Q: What surface of the target, pyruvate kinase from Paenibacillus, does this nanobody cover?

A: A patch of strands and loops bearing small hydrophobic and acidic side chains, plus a helix and the tail beyond it. Structures and binding effects here are all computed predictions, with no experimental measurement behind them.

Q: The target sequence is MELAVLEGFEGSYAIIEIDGQTRDIERRLVEPKAKEGDVLKWDGAKWMVDPEATSERSDRMKKLMDELWED
The starting nanobody is QVQLQESGGGLVQAGGSLRLSCTASGRTYGIIATGWFRQAPGKEREFVATVGKSGSSTDYADSVKGRFTISRDNAKNTVYLQMNSLKPEDTAVYYCAALALRNLLLLEYKDYWGQGTQVTVSS

Predicted complex (target, then binder):
Amino acid sequence: MELAVLEGFEGSYAIIEIDGQTRDIERRLVEPKAKEGDVLKWDGAKWMVDPEATSERSDRMKKLMDELWED
Amino acid sequence: QVQLQESGGGLVQAGGSLRLSCTASGRTYGIIATGWFRQAPGKEREFVATVGKSGSSTDYADSVKGRFTISRDNAKNTVYLQMNSLKPEDTAVYYCAALALRNLLLLEYKDYWGQGTQVTVSS
């Protein structure tokens, strides 16, 4: 199952990343509550926030941020 | 993929102030942290300050705490370093650096560096 990361919105478009590549899709195809950094999963009709994948990514991001620039 | 341009360096008397700017262009969404480093003649590059993407996560080298403030303007893709109470020991080339994700899902990242801006503090 394909996962995307929501980059943001530009007007009527959502900017998502799939497999490291950015795509523009119609904003109406993304769950209204989705926000930047959410991991999305296609449900057959819309890109829906995947709460477990989003939380896992957020935890990994926090660990990365705690290690940045430290010697 | 990410280009960084520093500005705001120059000559200032001890006790004075300068504000450095670092403006990012290119694929800037992936930037997760931006920082300032400096290198004085004959010394190794040293960490000065960093700010995370949200602007709430900041850290400073002990030598600049209380005198320097890092901040972020996301609308302008610009990070600032406000340098107050400058000392001759702050004389250095100041480099902006950013960590930017190349893959948003896997959190693969790369560091990007500006070309540097000279700060000279005269006694």
Numbering is sequential along each chain, not by an antibody scheme. Each candidate modifies the incumbent, the best design so far.

Start with Y29S/G52D. The binder's Y29, in CDR1, rests on the target's E7 and E36 and hydrogen-bonds to its G37 backbone. G52, in CDR2, grazes target M65. Is this pair a gain in affinity?

A: Yes, predicted affinity improves, making this the incumbent. S29 trades the old contacts for a hydrogen bond to E7, while D52 still only grazes M65. A small hydroxyl may suit that carboxylate, though either replacement could be responsible.

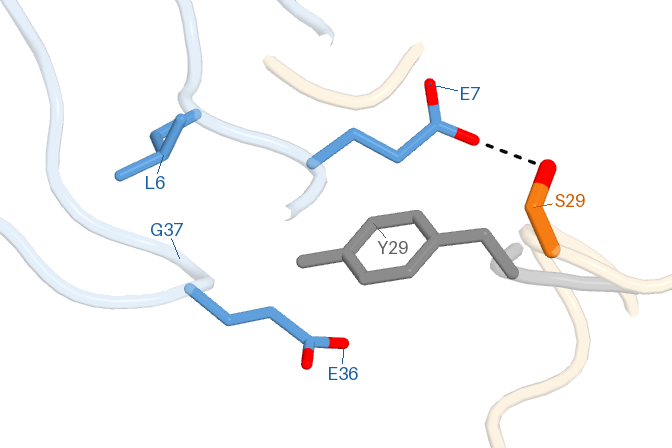
Y29S near target E7, E36 and G37, with the old side chain gray, the new one orange and target residues blue. Here and below, any dashes link polar atoms that lie close in one sampled model; the text counts only contacts that most of the models share.

Q: Binder T50, in CDR2, packs against and hydrogen-bonds to target W69. L101, in CDR3, skims target R57, M61 and L64. Does T50A/L101K leave binding better or worse?

A: Far worse in the prediction, with no reliable pose. Alanine cannot make that hydrogen bond, and lysine may be repelled by R57.

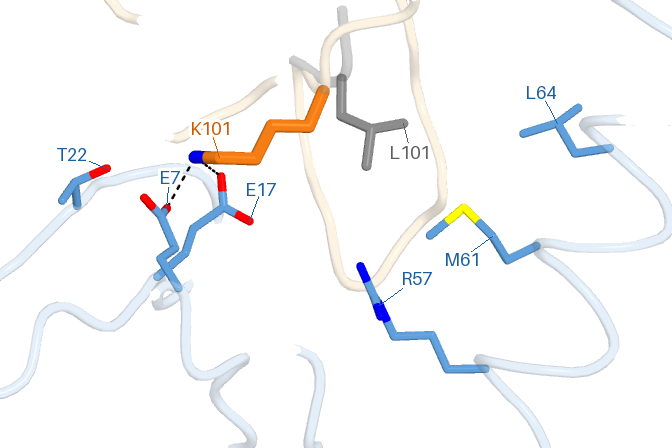
L101K with target R57, M61 and L64.

Q: In CDR3, N103 brushes target E17 and G20, and L107 lies against the helix at R57, R60 and M61. Would dropping N103V/L107N mean missing a better binder?

A: No, drop it; predicted binding falls sharply and no pose is convincing. Leucine probably covers methionine and the arginines' hydrocarbon stems better than a short amide can.

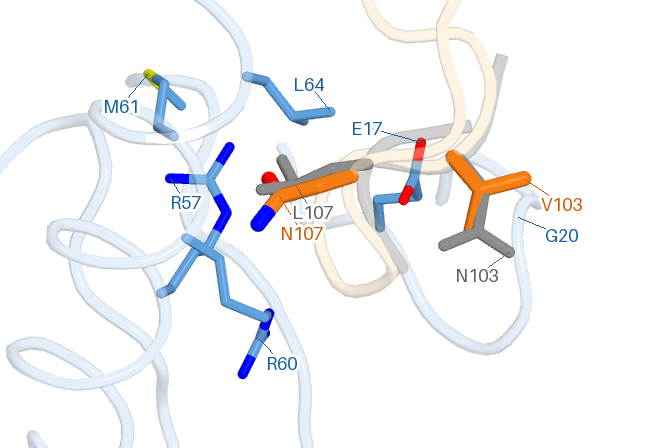
N103V/L107N with target E17, G20, R57, R60 and M61.

Q: I32, in CDR1, sits on target M61, L64 and M65, while T50 holds W69. Does I32V/T50L raise affinity?

A: No, it lowers predicted affinity. The shorter V32 loses L64, and L50 touches L68 and W69 without the hydrogen bond. Either loss could matter.

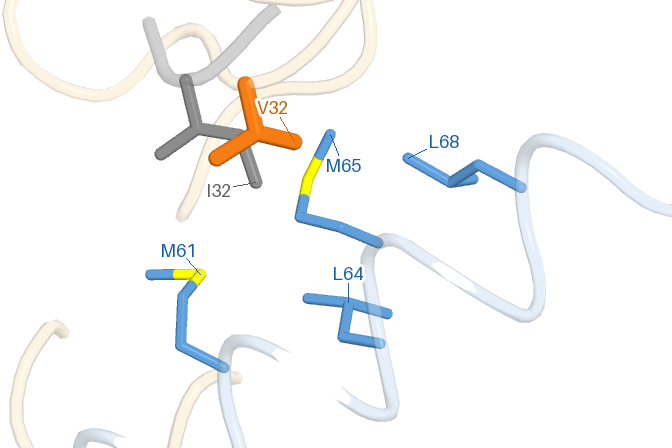
I32V with target M61, L64, M65 and L68.

Q: S29 hydrogen-bonds to target E7, and S56, in CDR2, has no lasting contact. Is S29F/S56D better or worse?

A: Neither; modelled binding is about equal. F29 only packs on E7, and D56 stays unengaged. Binder R27 gains salt bridges to E7 and E17 and a hydrogen bond to T22, perhaps compensating.

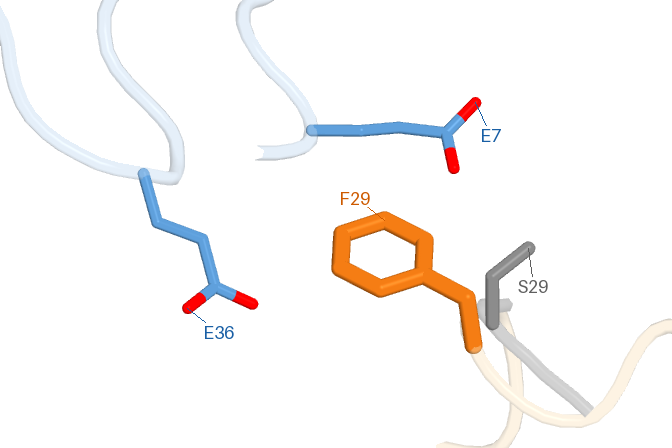
S29F with target E7 and E36.

Q: In CDR3, L99 leans on target L68 and W69, and R102 hardly reaches E17. Would I miss a better binder by skipping L99V/R102I?

A: Yes, keep it; it is predicted to bind better and becomes the incumbent. Both positions retain the same partners, so the contacts don't explain the gain.

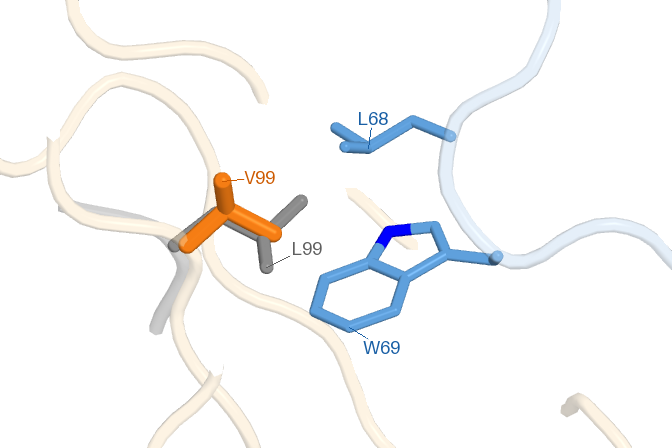
L99V with target L68 and W69.

Q: L105, in CDR3, nestles against target L3, V5 and V39, its backbone bonded to R60. L107 covers the helix. Is L105F/L107H a gain?

A: No, predicted affinity drops steeply, leaving no trustworthy pose. Rigid rings may fit poorly where the leucines sat.

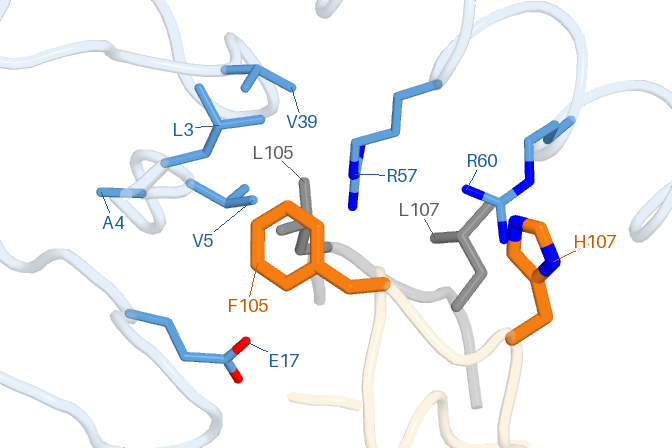
L105F/L107H overlaid on the incumbent's pose, with target L3, V5, V39, R57 and R60.

Q: I32 touches target M61, L64 and M65. L104, in CDR3, lies over V5, E7 and E17, with backbone bonds to E17 and R57. Tell me how I32L/L104F compares.

A: Worse, by prediction. L32 adds L68, F104 keeps its partners, and binder R27 engages E7, E17 and T22, but T50 loses its bond to W69. Altered shapes may shift the fit; extra contacts need not help.

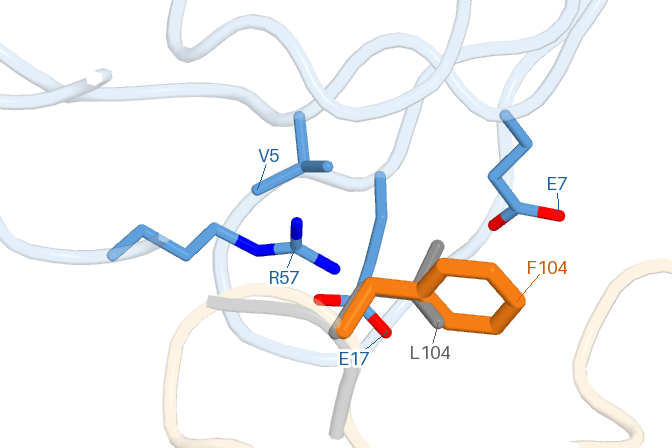
L104F with target V5, E7, E17 and R57.

Q: In CDR3, A97 touches target W69, and V99 touches L68 and W69. If I drop A97V/V99I, do I lose a better binder?

A: No, it is expected to bind about the same. Both keep their partners, and binder Y109 picks up L68. There seems to be room for slightly more bulk, but no reward.

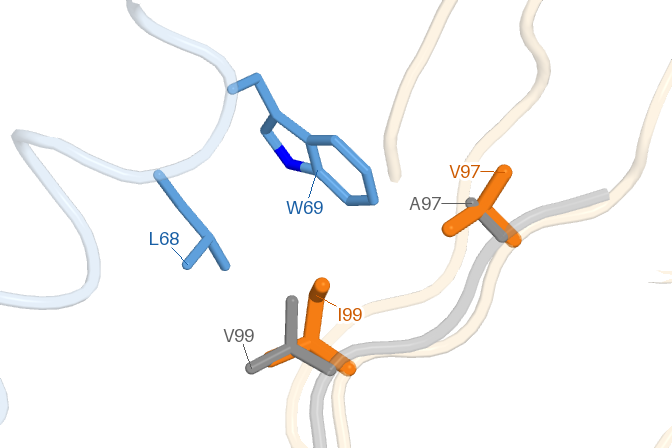
A97V/V99I with target L68 and W69.

Q: L104 and L105 together cover the target's strands around V5. Does L104K/L105D improve affinity?

A: No, predicted binding is far weaker, without a credible pose. Burying aspartate against L3, V5 and V39 is the likelier cost, since lysine would at least have glutamates nearby.

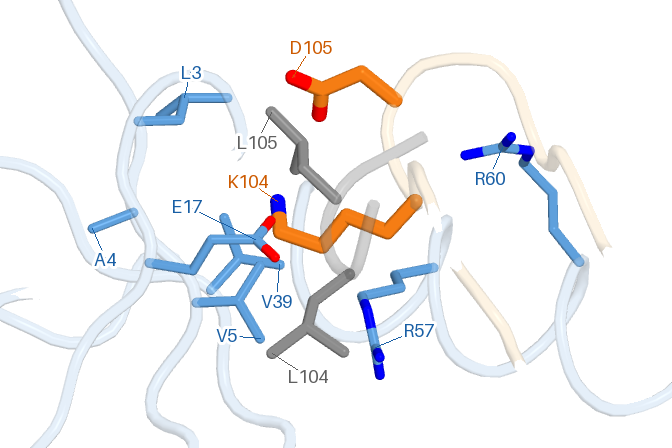
L104K/L105D overlaid on the incumbent's pose, with target L3, V5, E17 and V39.

Q: A98, in CDR3, just brushes target W69, and L104 lies over V5, E7 and E17. Better or worse with A98V/L104Q?

A: Neither, according to the prediction. V98 stays marginal. Q104 preserves the packing and backbone bonds and adds a hydrogen bond to R57, while binder S29 loses its bond to E7. This partly charged spot apparently accepts an amide.

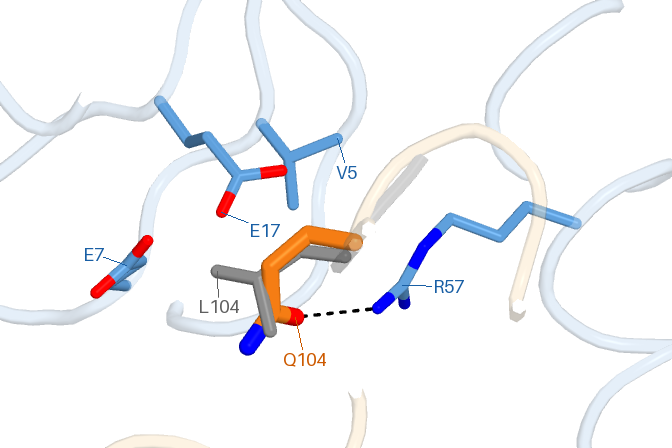
L104Q with target V5, E7, E17 and R57.

Q: L105 packs against target L3, V5 and V39, and both it and L106 make backbone bonds to R60. Is L105P/L106I worth keeping?

A: No, computed binding declines severely and no dependable pose emerges. Proline and a beta-branched neighbor could distort the backbone that R60 holds.

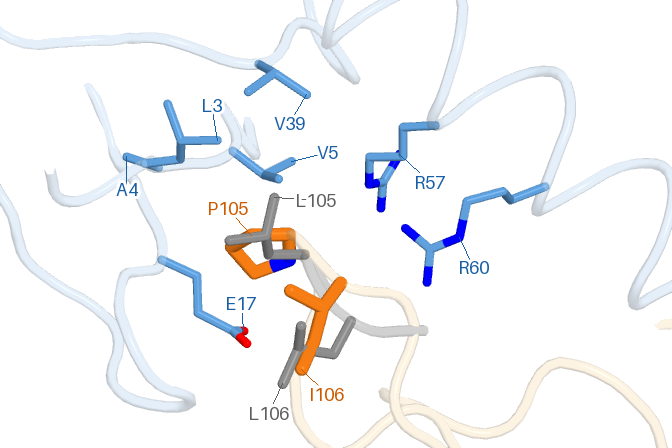
L105P/L106I with target L3, V5, V39 and R60.

Q: A97 contacts target W69, and A98 barely does. Does A97V/A98N gain affinity?

A: No, predicted affinity is essentially unchanged. V97 stays on W69 and N98 has no steady partner. Elsewhere, binder R27 bridges to E7 while I32 loses L64, possibly an even trade.

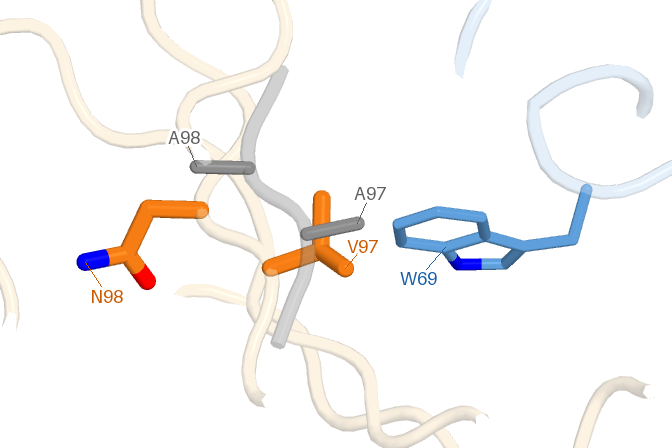
A97V/A98N with target W69.

Q: L104 covers target V5, E7 and E17, and Y109, in CDR3, rests on L64. Which way does L104F/Y109S move binding?

A: It is predicted to worsen. F104 keeps its contacts and binder R27 bonds to T22, but S109 scarcely reaches L64. Lost helix coverage is plausible, though both candidates with F104 decline, so it may share the blame.

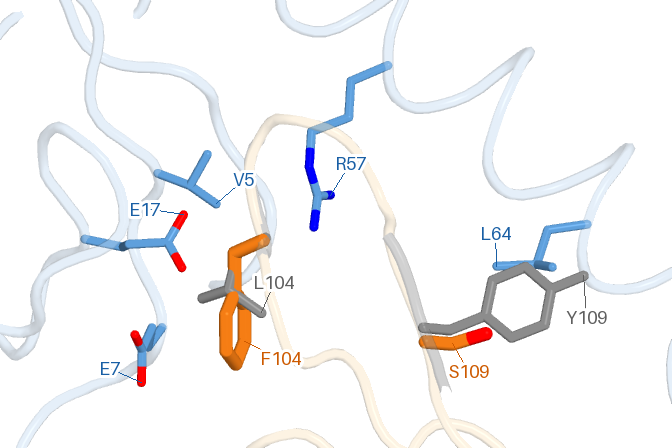
L104F/Y109S with target V5, E7, E17, R57 and L64.

Q: K53, in CDR2, forms a salt bridge with target E36, and L105 sits on L3, V5 and V39. Would omitting K53R/L105M cost me a better binder?

A: No, modelled binding is about the same. R53 keeps the bridge, and M105 keeps leucine's contacts while adding a backbone bond to E17. Flexible, nonpolar methionine seems to fit where a ring may not.

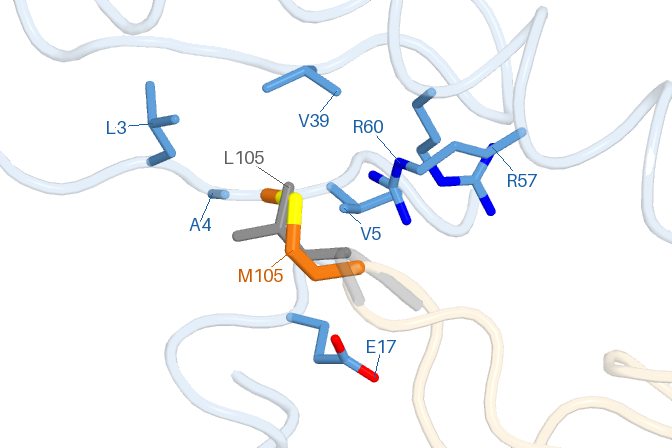
L105M with target L3, V5, E17, V39 and R60.

Q: S29 hydrogen-bonds to target E7, and L101 skims R57, M61 and L64. Is S29Q/L101F a gain?

A: No, predicted affinity falls greatly. Q29 has no stable contact, and F101 presses on M61 and L64 while binder I32 loses M61. Since an earlier candidate tolerates losing serine 29, crowding by F101 is the stronger suspect.

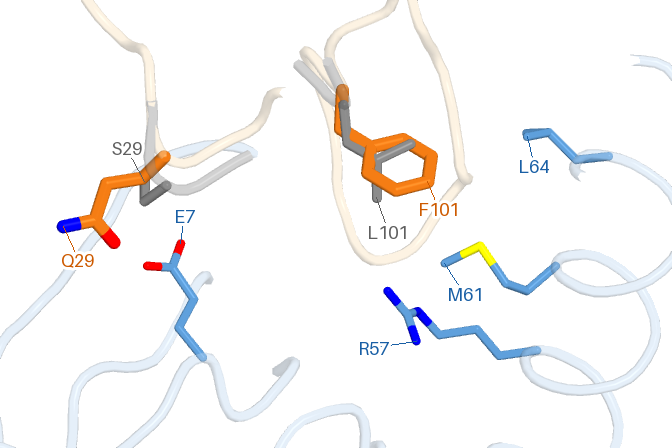
S29Q/L101F with target E7, R57, M61 and L64.

Q: L106's backbone bonds to target R60, and L107 covers R57, R60 and M61. Does L106N/L107Q bind better or worse?

A: Much worse in the model, which finds no convincing pose. Every polar replacement at 107 fares this way, suggesting a need for hydrophobic cover, although none comes alone.

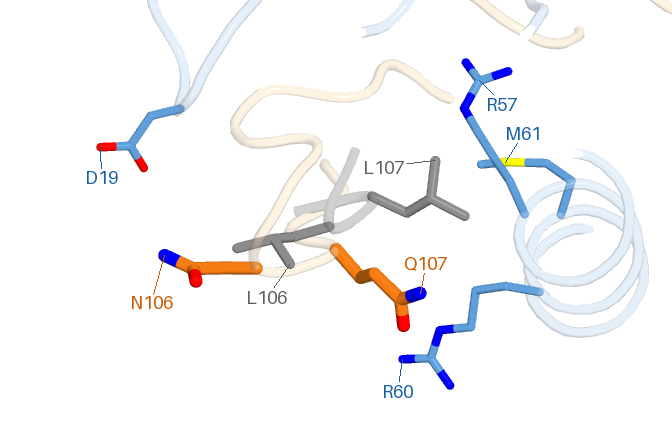
L106N/L107Q with target R57, R60 and M61.

Q: G30, in CDR1, has no steady contact, and V99 touches target L68 and W69. Would dropping G30R/V99K mean missing a better binder?

A: Yes, keep it; predicted binding improves and it becomes the incumbent. R30 forms salt bridges with E7 and E17. K99 retains its packing and hydrogen-bonds to L68's backbone. Binder R27 also engages E7 and T22, and A33 meets L68. Charge pairing and lysine's long stem with a polar tip may both help.

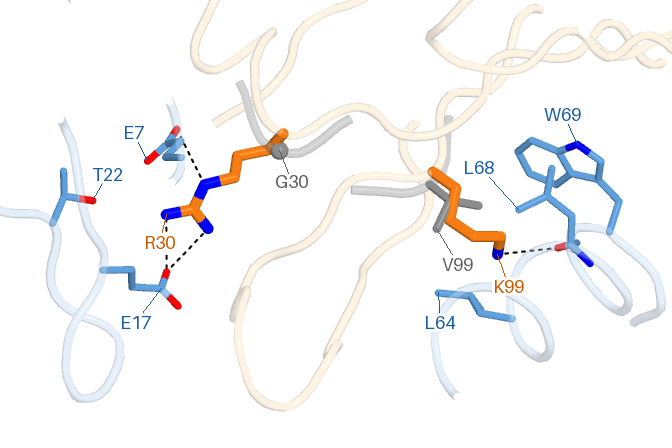
G30R/V99K with target E7, E17, L68 and W69.

Q: Which design is best overall?

A: That one, predicted to bind far better than the start, with a confidently modelled interface. It carries Y29S/G30R/G52D/L99K/R102I.

Its sequence is QVQLQESGGGLVQAGGSLRLSCTASGRTSRIIATGWFRQAPGKEREFVATVDKSGSSTDYADSVKGRFTISRDNAKNTVYLQMNSLKPEDTAVYYCAAKALINLLLLEYKDYWGQGTQVTVSS

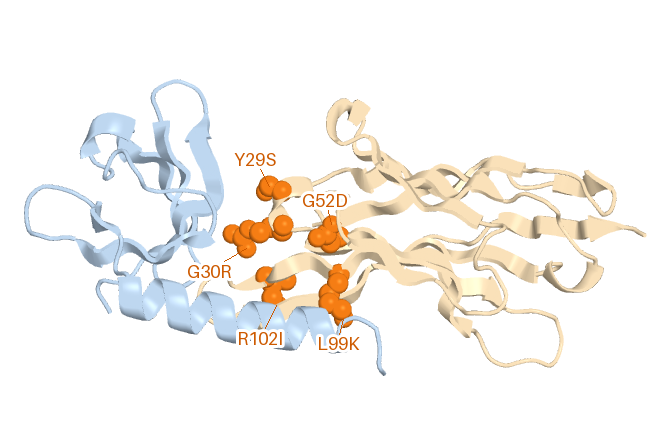
The final complex, with the target pale blue, the binder pale orange and side chains that differ from the start as orange spheres.

Q: What does this target want from a binder?

A: The predictions favor a hydrophobic core with polar edges, though paired replacements leave individual credit uncertain. Binder position 105 suits leucine or methionine against target V5 and V39, while 104 accepts leucine or glutamine. L107, I32 and Y109 cover the target's helix. Target W69 is surrounded by the binder's T50, A97, K99 and framework F37 and F47, with T50 supplying a hydrogen bond. Arginines at 27 and 30 and serine at 29 complement the acidic patch around target E7, and a positive side chain at 53 pairs with E36.

The predictions argue against polar residues at 107; aspartate, proline or phenylalanine at 105; phenylalanine at 104; lysine or phenylalanine at 101; and disturbing I32, T50, L106 or Y109.